The site on this target, a 3'-5' exoribonuclease from Massilia, poses a problem of mixed chemistry. Aromatic side chains lie among acidic and basic ones, so a binder must cover nonpolar surface while accommodating charges of both signs.

Target sequence: MNLVFLDTEFTNFNNPELISIGLASSDSANFYAEVDYVASSCSEFVHKVVVPLLSCNSQISTEHLRDKILRWFDSIRGTSPIVICYDSDYDRILFLRLFDNNLPNFLILRSIGYRHINGVKRADFYLSNNLDEHHALNDAMALRYAFRGWTRTVR

The starting design, a 92-residue minibinder: MTDAELIREARRLMRSHDSQERGTVLWVIQEGRRDAGGGPLSPEQEREAARKLRAGFPSSPELARIGIRLAELAWRAESEAAFRQIIRALRQ

Computed backbone of the complex, before any changes:
């Protein structure tokens, strides 16, 4: 069973549109992409904090992003299903929207809550690796690092 | 509600929200402190910073309200070290 930790960055809270997506598998495979977004729809926080962290190498359409993600999933899963772990409804909604709310059968969306995430480890991830918060891949990797599992209870 | 209780409740609430939401609250609080030169905010500065928090979360009144309560606590911190300690506690 492949766990994939999902994080997205998006324009604003009222009418969120995807800016970037990070996927981090339990096998340490990573995926990162940026899409074309409307800069004028970004909140002040997004302009000041999120946008400066974007690579700006290549921004793609959501159709091309969907295809790239599907190829990446195929590269890591073989015939096994993937559990997409998310901690925010924004991540879930934006991910579903990418597939026109019609997920392939091998994808299972499952929420993770604050009790499934070690907050100290998550904070330490950024410091230990000299990485910035609010970058979709960094945030996905931090979730992967800090995840306790759904049945474990630790401080 | 005591300061310790407020921080505990805010951390719980913020951990159940998206990282952009958490980041936005903390960013507005830090921006207000920075704009005041690292000292206590004047009444006018508090009003402006509170206005920014409310405007940032039109669809989440709960997060905006707790953010304002946190901001008042953080903006009263006696030193930059105390202020950074509050911010650090909220990120965990």
């Amino acid at each position: 069973m492949n766990l994939v930790f999902l994080d997205t960055e998006f324009t604003n809270f009222n009418n969120p549109e995807l800016i970037s997506i990070g996927l981090a598998s339990s096998d340490s495979a990573n995926f990162y992409a940026e899409v074309d977004y409307v800069a004028s729809s970004c909140s002040e926080f997004v302009h000041k904090v999120v946008v400066p962290l974007l690579s700006c190498n290549s921004q793609i359409s959501t159709e091309h992003l969907r295809d790239k993600i599907l190829r990446w999933f195929d590269s890591i899963r073989g015939t096994s299903p993937i559990v997409i772990c998310y901690d925010s409804d924004y991540d879930r909604i934006l991910f579903l929207r990418l597939f026109d709310n019609n997920l392939p059968n091998f994808l299972i969306l499952r929420s993770i809550g604050y009790r499934h995430i070690n907050g100290v480890k998550r904070a330490d991830f950024y410091l230990s690796n000299n990485l910035d918060e609010h970058h979709a891949l960094n945030d996905a990797m931090a979730l992967r690092y800090a995840f306790r599992g759904w049945t474990r209870t630790v401080r | 509600m005591t300061d310790a209780e407020l921080i505990r409740e805010a951390r719980r609430l913020m951990r159940s929200h998206d990282s952009q939401e958490r980041g936005t609250v903390l960013w507005v609080i830090q921006e207000g402190r920075r704009d005041a030169g690292g000292g206590p905010l004047s009444p006018e500065q508090e009003r402006e910073a509170a206005r920014k928090l409310r405007a940032g979360f039109p669809s989440s009144p709960e997060l905006a309200r707790i953010g304002i309560r946190l901001a008042e606590l953080a903006w009263r911190a006696e030193s930059e070290a105390a202020f950074r300690q509050i911010i650090r506690a909220l990120r965990q």

The binder meets the target mainly through its second helix and the loop before it. All structures here are computed, and each effect on binding is a judgment from a model's scoring of the interface, not a measurement. Every mutant is built on the working design, the best so far, and compared with it; changed residues always belong to the binder.

## Mutant 1: positions 21 and 24

In helix 2, glutamate 21 changes to glutamine and threonine 24 to isoleucine. Glu21 lies against the target's Phe13 and Tyr90, and Thr24 against its Phe13 and Phe45. The mutant is superior by the score and becomes the working design.

Gln21 retains only Phe13, while Ile24 touches both phenylalanines. Binder Gln20 gains a hydrogen bond to target Glu9, and binder Phe57 leaves Phe13. Replacing a hydroxyl with hydrocarbon probably suits the aromatic patch, though the changes are not separated.

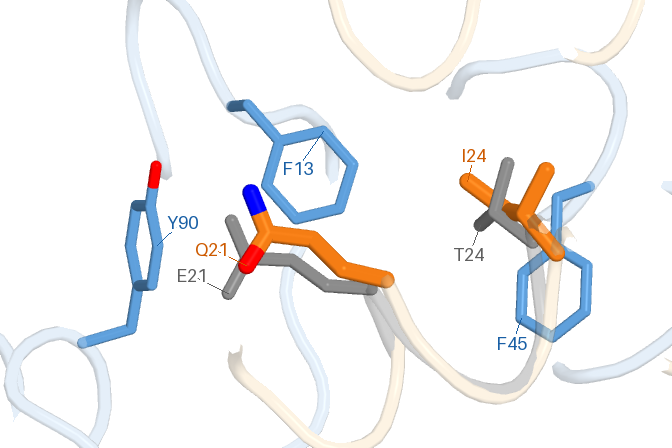
Threonine 24 to isoleucine and glutamate 21 to glutamine, with old side chains gray, new ones orange and the target's Phe13, Phe45 and Tyr90 blue. Each close-up shows one of several predicted models, with close polar atoms joined by dashes; the text follows the consensus of the predictions, so the two can differ.

## Mutant 2: positions 15, 91 and 92

Arginine 15 changes to valine, arginine 91 to leucine and glutamine 92 to alanine. Arg15 in helix 1 rests on target Tyr114, Arg91 in helix 5 forms a salt bridge with Glu133, and the terminal Gln92 grazes Gly119 and Val120. The mutant is expected to be a much weaker binder.

Val15 and Ala92 preserve their predecessors' contacts, but Leu91 finds no stable partner. The lost salt bridge is the likeliest cause.

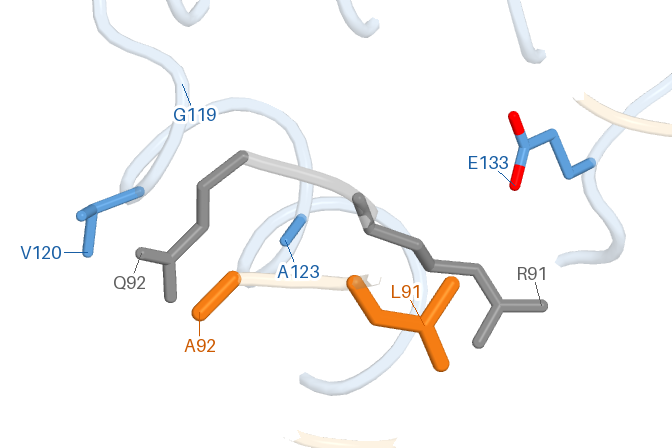
Arginine 91 to leucine and glutamine 92 to alanine, with target Gly119, Val120, Ala123 and Glu133.

## Mutant 3: positions 20, 24 and 92

Glutamine 20 changes to asparagine, isoleucine 24 to phenylalanine and glutamine 92 to lysine. Gln20 hydrogen-bonds to target Glu9 and the Phe10 backbone and lies against Phe10, Phe13 and Phe45. Ile24 shares the last two, and Gln92 brushes Gly119 and Val120. Together the changes are predicted to diminish binding.

Asn20 bonds to Glu9 and His134 but loses Phe10, perhaps because it is shorter. Phe24 keeps both aromatic partners, Lys92 has none, and binder Arg15 leaves Tyr114.

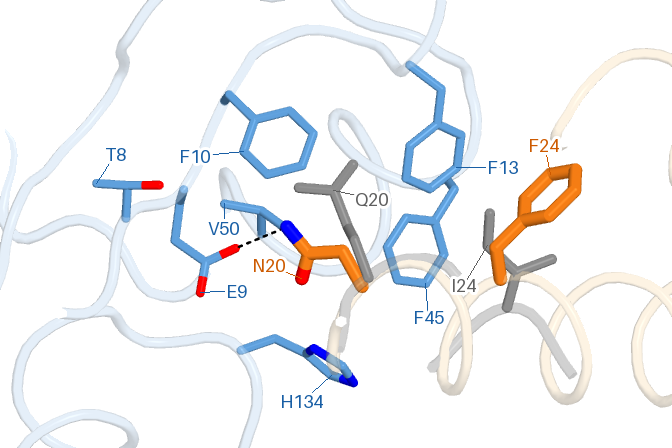
Glutamine 20 to asparagine and isoleucine 24 to phenylalanine, with target Glu9, Phe10, Phe13, Phe45 and His134.

## Mutant 4: positions 48 and 91

Glutamate 48 changes to tyrosine and arginine 91 to methionine. Glu48 in helix 3 makes no lasting target contact, while Arg91 pairs with Glu133. The mutant is far inferior by the score.

The model cannot place it reliably, so its contacts are unknown. As in mutant 2, position 91 loses its charge, which again implicates the salt bridge without isolating it.

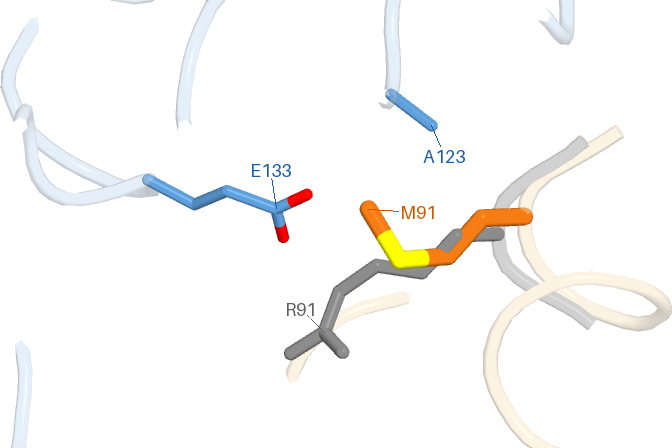
Arginine 91 to methionine, overlaid on the earlier design's pose, with target Ala123 and Glu133.

## Mutant 5: positions 15 and 58

Arginine 15 changes to glutamine and proline 58 to alanine. Arg15 rests on target Tyr114, and the loop residue Pro58 just reaches Asn14. Predicted binding is about the same, and the working design stands.

Gln15 only skims Tyr114, Gly119 and Arg122, and Ala58 makes no consistent contact. Neither original side chain appears essential.

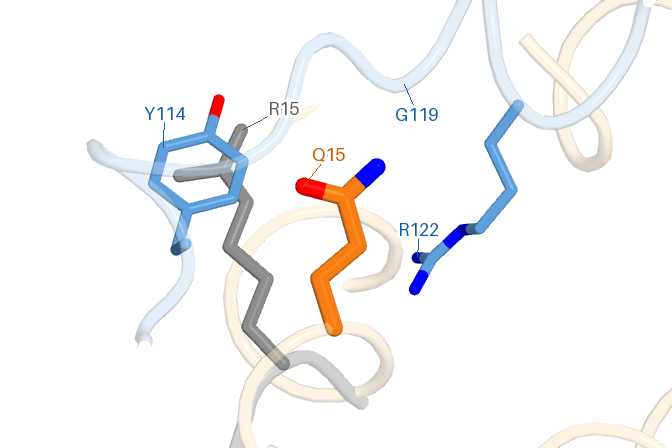
Arginine 15 to glutamine, with target Tyr114, Gly119 and Arg122.

## Mutant 6: positions 57, 59 and 72

Phenylalanine 57 changes to leucine, serine 59 to asparagine and glutamate 72 to arginine. The first two sit in the loop after helix 3 and the third in helix 4, none in stable contact with the target. The combination is predicted to boost binding and is carried forward.

Only Asn59 gains a partner, hydrogen-bonding to the backbone of target Phe13. Its longer amide side chain may contribute, but indirect effects of Leu57 or Arg72 are also possible.

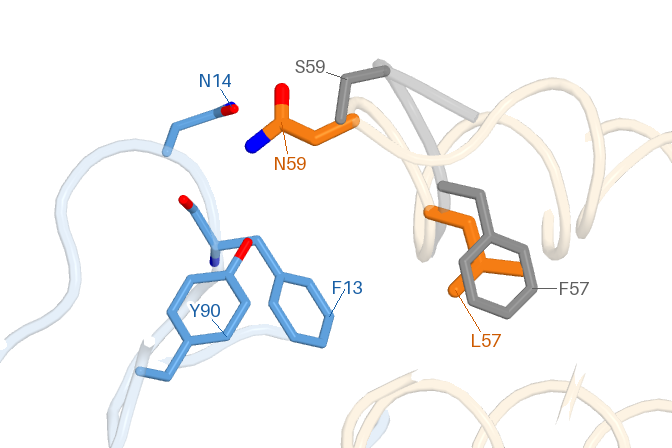
Serine 59 to asparagine and phenylalanine 57 to leucine, with target Phe13, Asn14 and Tyr90.

## Mutant 7: positions 19, 21 and 92

Serine 19 changes to asparagine, glutamine 21 to leucine and glutamine 92 to asparagine. Ser19, opening helix 2, lightly touches target Asp7, His134 and Asp139; Gln21 contacts Phe13, and Gln92 now rests on Val120. These changes are expected to hurt considerably.

Asn19 hydrogen-bonds to Asp139 and Leu21 keeps Phe13, but Asn92 only grazes Gly119. The binder also loses the contacts of Arg15 with Tyr114, Asp18 with Phe10 and Gln20 with Glu9, suggesting a shift that one new bond cannot offset.

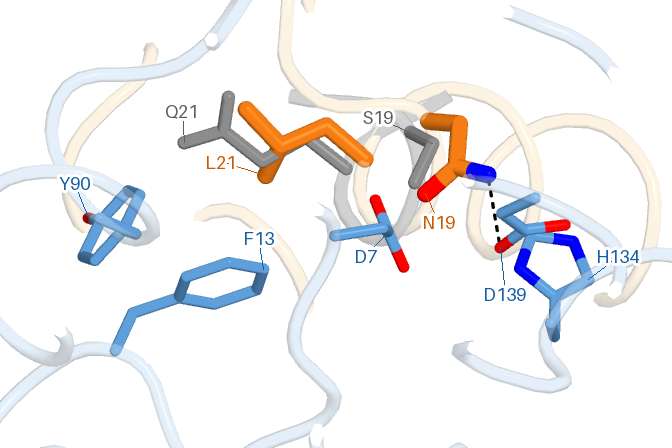
Serine 19 to asparagine and glutamine 21 to leucine, with target Asp7, Phe13, His134 and Asp139.

## Mutant 8: positions 18, 20 and 21

Aspartate 18 changes to glutamine, glutamine 20 to phenylalanine and glutamine 21 to valine. Asp18, in the loop before helix 2, hydrogen-bonds to target Ser88 and lies against Phe10 and Tyr90, near the like-charged Asp91. Gln20 bonds to Glu9 and the Phe10 backbone amid the phenylalanines, and Gln21 touches Phe13. A much weaker binder is expected.

No dependable binding geometry emerges. Phenylalanine cannot supply the amide's hydrogen bonds, and a longer residue 18 may fit poorly beside Ser88.

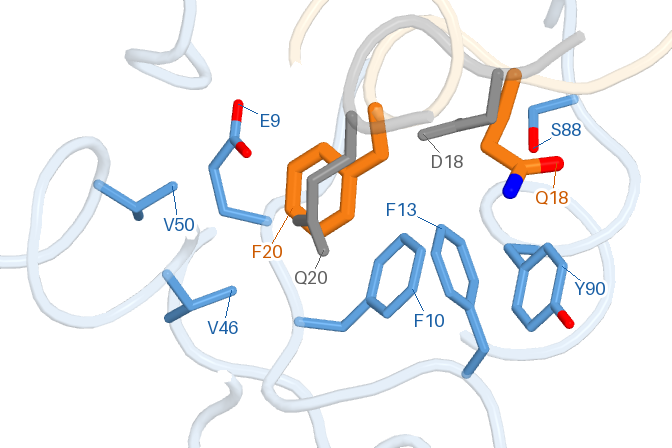
Glutamine 20 to phenylalanine and aspartate 18 to glutamine, with target Glu9, Phe10, Phe13, Ser88 and Tyr90.

## Mutant 9: positions 47 and 59

Arginine 47 changes to alanine and asparagine 59 to serine. Arg47 in helix 3 has no regular target partner, while Asn59 bonds to the Phe13 backbone. The mutant is comparable by the score and is not adopted.

Ala47 stays clear of the target, Ser59 brushes Tyr90, and binder Gln20 releases Glu9. Both lost hydrogen bonds seem dispensable, which weakens the case for Asn59 as the source of mutant 6's gain.

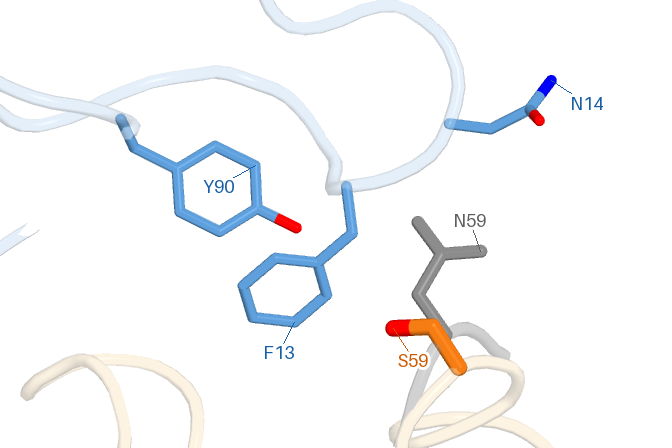
Asparagine 59 to serine, with target Phe13, Asn14 and Tyr90.

## Mutant 10: positions 21, 24 and 59

Glutamine 21 changes to glutamate, isoleucine 24 to threonine and asparagine 59 to serine, restoring the starting residues. All three currently contact target Phe13, and Ile24 also meets Phe45. The reversal is predicted to diminish binding sharply.

The model finds no trustworthy placement. Since Ser59 is tolerated in mutant 9, suspicion falls on helix 2, particularly the smaller, more polar Thr24.

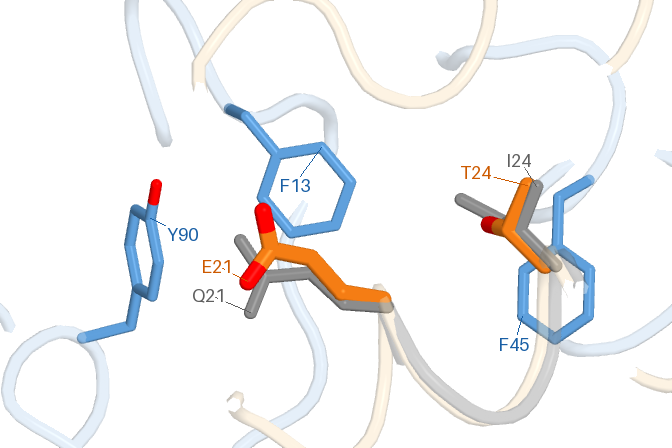
Isoleucine 24 to threonine and glutamine 21 to glutamate, overlaid on the earlier design's pose, with target Phe13, Phe45 and Tyr90.

## Mutant 11: positions 19, 24 and 31

Serine 19 changes to lysine, isoleucine 24 to leucine and glutamate 31 to arginine, all in helix 2. Ser19 skims target Asp7, His134 and Asp139, Ile24 spans Phe13 and Phe45, and Glu31 has no lasting contact. The mutant is inferior by the score.

Lys19 forms salt bridges with Asp7, Glu9 and Asp139, but Leu24 loses Phe13 and Arg31 approaches the target's positive Lys48. Poorer packing, repulsion or the cost of burying charges may outweigh the new pairs.

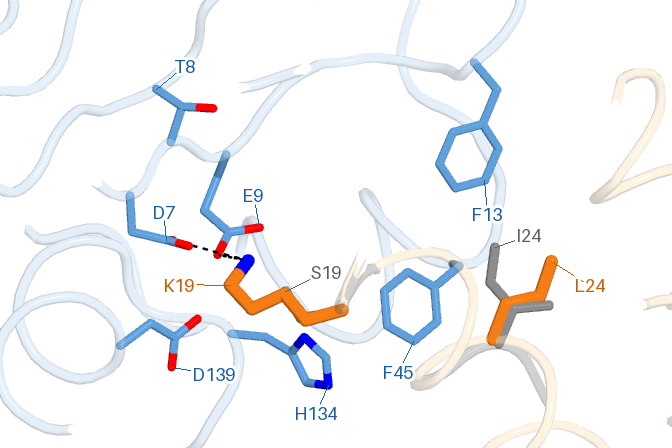
Serine 19 to lysine and isoleucine 24 to leucine, with target Asp7, Glu9, Phe13, Phe45 and Asp139.

## Mutant 12: positions 19 and 21

Serine 19 changes to leucine and glutamine 21 to histidine. Ser19 sits at the edge of target Asp7, His134 and Asp139, and Gln21 against Phe13. The changes are expected neither to help nor to hurt, and are not kept.

Leu19 lies against Arg122 and Asp139, His21 retains Phe13, and binder Gln20 loses Glu9. Extra hydrocarbon probably earns little among charged neighbors.

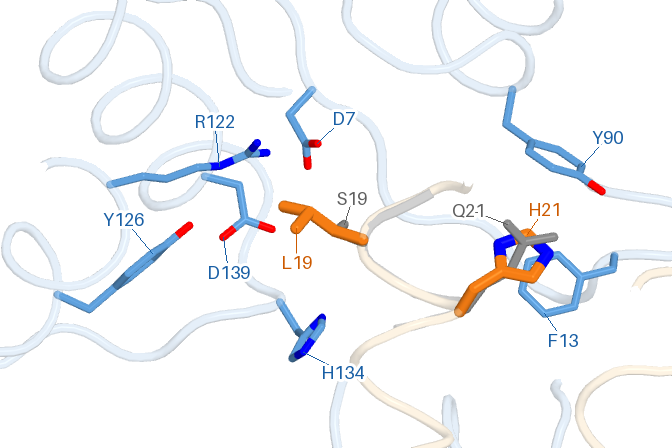
Serine 19 to leucine and glutamine 21 to histidine, with target Asp7, Phe13, Arg122, His134 and Asp139.

## Mutant 13: positions 22 and 58

Arginine 22 changes to tyrosine and proline 58 to leucine. Arg22 in helix 2 sits near the like-charged target Arg122, and Pro58 grazes Phe13 and Asn14. The mutant is expected to be a weaker binder.

Tyr22 lightly touches Arg122 and Glu133, and Leu58 has no stable partner. Binder Asn59 gains contact with Phe13 and a hydrogen bond to Tyr90. With an apparent repulsion also removed, the contacts do not explain the decline.

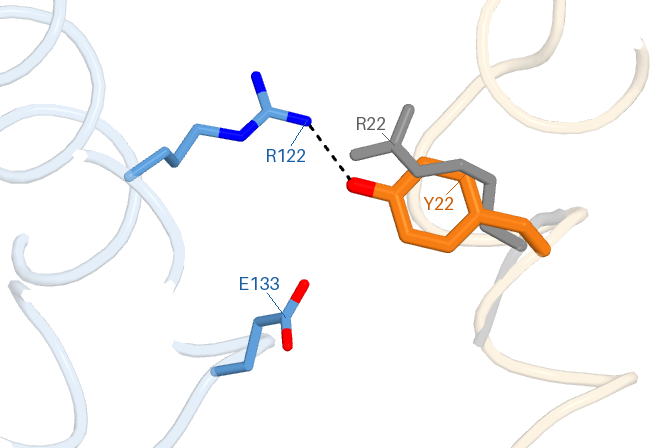
Arginine 22 to tyrosine, with target Arg122 and Glu133.

## Mutant 14: positions 18 and 56

Aspartate 18 changes to valine and glycine 56 to tryptophan. Asp18 bonds to target Ser88 between Phe10 and Tyr90, while Gly56 in helix 3 just reaches Phe13. The pair is predicted to diminish binding greatly.

Val18 still touches Ser88 and Tyr90 but loses the hydrogen bond and Phe10. Trp56 settles against Glu44 and Phe45, binder Trp27 loses Glu44, Gln20 loses Glu9, and binder Lys52 nears target Lys48. The missing Ser88 bond or crowding by tryptophan could be responsible.

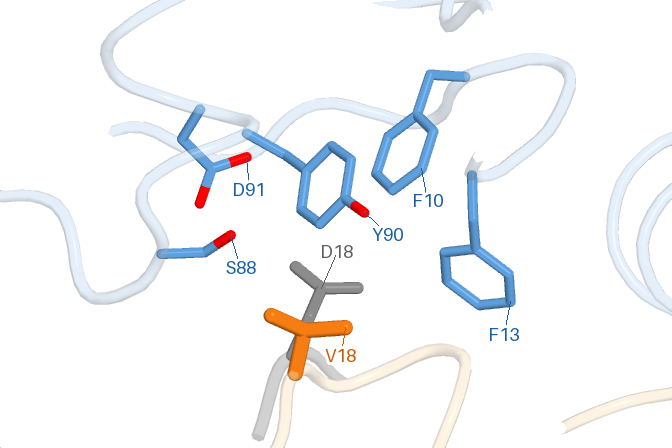
Aspartate 18 to valine, with target Phe10, Ser88, Tyr90 and Asp91.

## Mutant 15: positions 13, 40 and 56

Leucine 13 changes to tyrosine, proline 40 to arginine and glycine 56 to leucine. Leu13 in helix 1 and Pro40 in a loop lack consistent target contacts, and Gly56 brushes the target's Phe13. The mutant is expected to be a stronger binder and becomes the working design.

Tyr13 and Arg40 remain off the interface, while Leu56 lightly touches target Phe13, Ser43, Glu44 and Phe45. Binder Lys52 gains a salt bridge with Glu44, and Gln20 releases Glu9. Leucine may seat helix 3 more favorably, although its effect is not isolated.

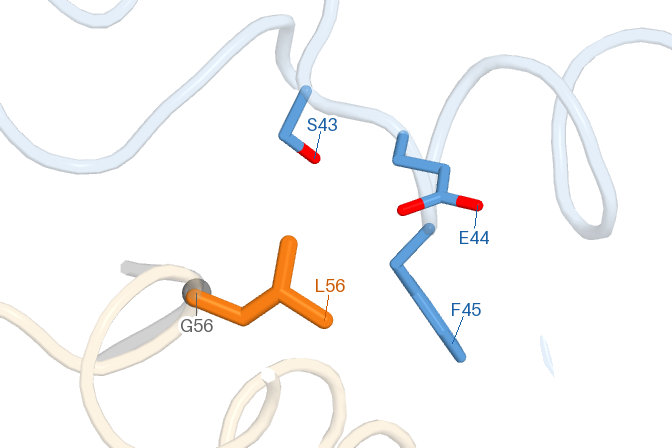
Glycine 56 to leucine, with target Ser43, Glu44 and Phe45.

## Mutant 16: positions 21, 40 and 55

Glutamine 21 changes to glutamate, arginine 40 to proline and alanine 55 to glutamate. Only Gln21 holds a target contact, with Phe13; Ala55 sits in helix 3. The score is essentially level, so the working design stays.

Glu21 keeps Phe13, and the other two find no partner. Binder Gln20 regains Glu9, Pro58 meets Phe13, and Asn59 moves its hydrogen bond from Asn14 to the Phe13 backbone. Tolerance of Glu21 points to position 24 as the main factor in mutants 1 and 10, and Arg40 seems unnecessary.

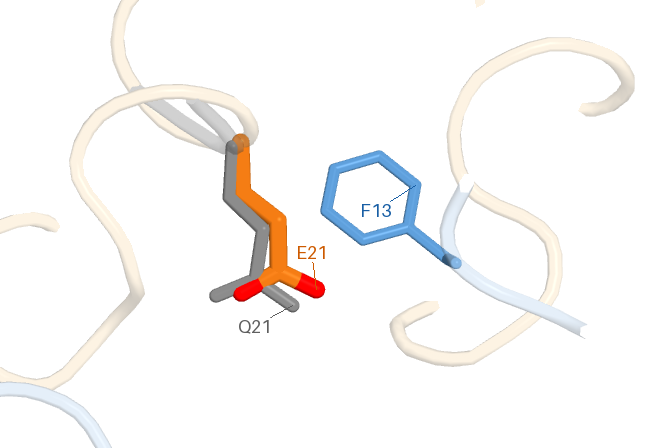
Glutamine 21 to glutamate, with target Phe13.

## Mutant 17: positions 22, 52 and 56

Arginine 22 changes to leucine, lysine 52 to leucine and leucine 56 to isoleucine. Arg22 lies near target Arg122, Lys52 pairs with Glu44, and Leu56 skims Phe13 and Ser43 through Phe45. The changes are expected to hurt severely.

The complex cannot be modelled with confidence. Leu52 cannot form the salt bridge, and β-branched Ile56 may suit the helix less well, but losing Arg22 could also matter.

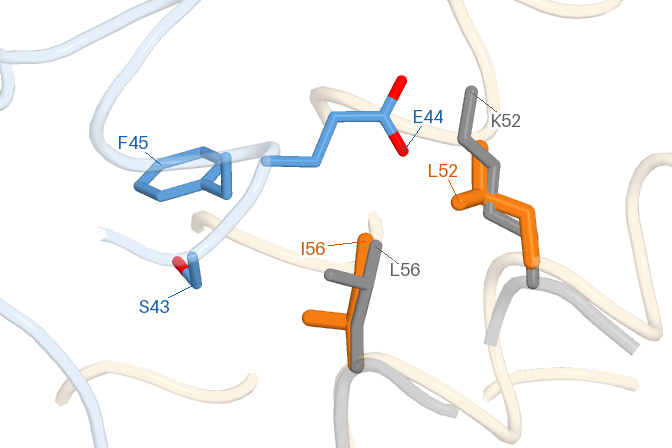
Leucine 56 to isoleucine and lysine 52 to leucine, overlaid on the earlier design's pose, with target Ser43, Glu44 and Phe45.

## Mutant 18: positions 52 and 59

Lysine 52 changes to threonine and asparagine 59 to histidine. Lys52 pairs with target Glu44, and Asn59 hydrogen-bonds to Asn14. The mutant is inferior by the score.

His59 preserves that bond and adds contact with Phe13, whereas Thr52 has no lasting partner. The lost salt bridge is the more plausible cause.

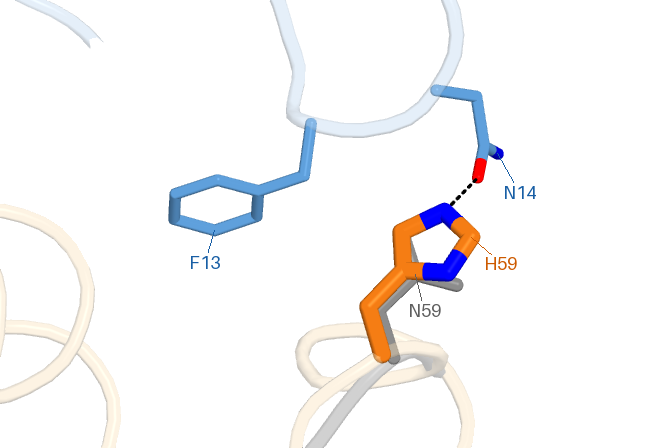
Asparagine 59 to histidine, with target Phe13 and Asn14.

## What the predictions favor

The best design is mutant 15, which also carries the changes of mutants 1 and 6. It is far superior to the start by the score, and its interface is predicted with confidence.

Final sequence: MTDAELIREARRYMRSHDSQQRGIVLWVIQEGRRDAGGGRLSPEQEREAARKLRALLPNSPELARIGIRLARLAWRAESEAAFRQIIRALRQ

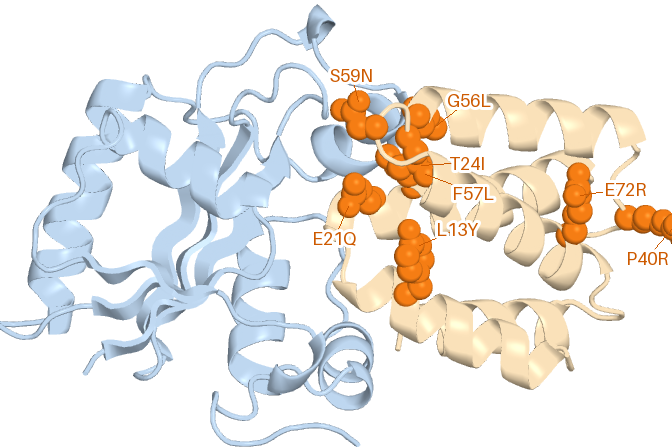
The final complex, with the target pale blue, the binder pale orange and side chains that differ from the start as orange spheres.

The predictions favor nonpolar cover for the target's Phe13 and Phe45. Isoleucine at binder position 24 touches both, whereas mutants returning it to threonine or replacing it with leucine or phenylalanine fare worse. Trp27, never varied, extends the cover over Glu44, Phe45, Lys48 and Val49, and a moderately sized Leu56 sits at the edge.

Around this patch, the predictions favor specific polar partners: binder Asp18 for Ser88, Gln20 for the Phe10 backbone, and positive side chains at 52 and 91 for Glu44 and Glu133. Every mutant replacing one of these is inferior, though always alongside other changes. Positions 15, 21 and 59 accept some alternatives.

The predictions argue against neutralizing those salt bridges, and probably against tryptophan at 56. They give no reason to enlarge Ser19 for extra contacts, or to remove Asp18 or Arg22 merely because the target presents a like charge nearby.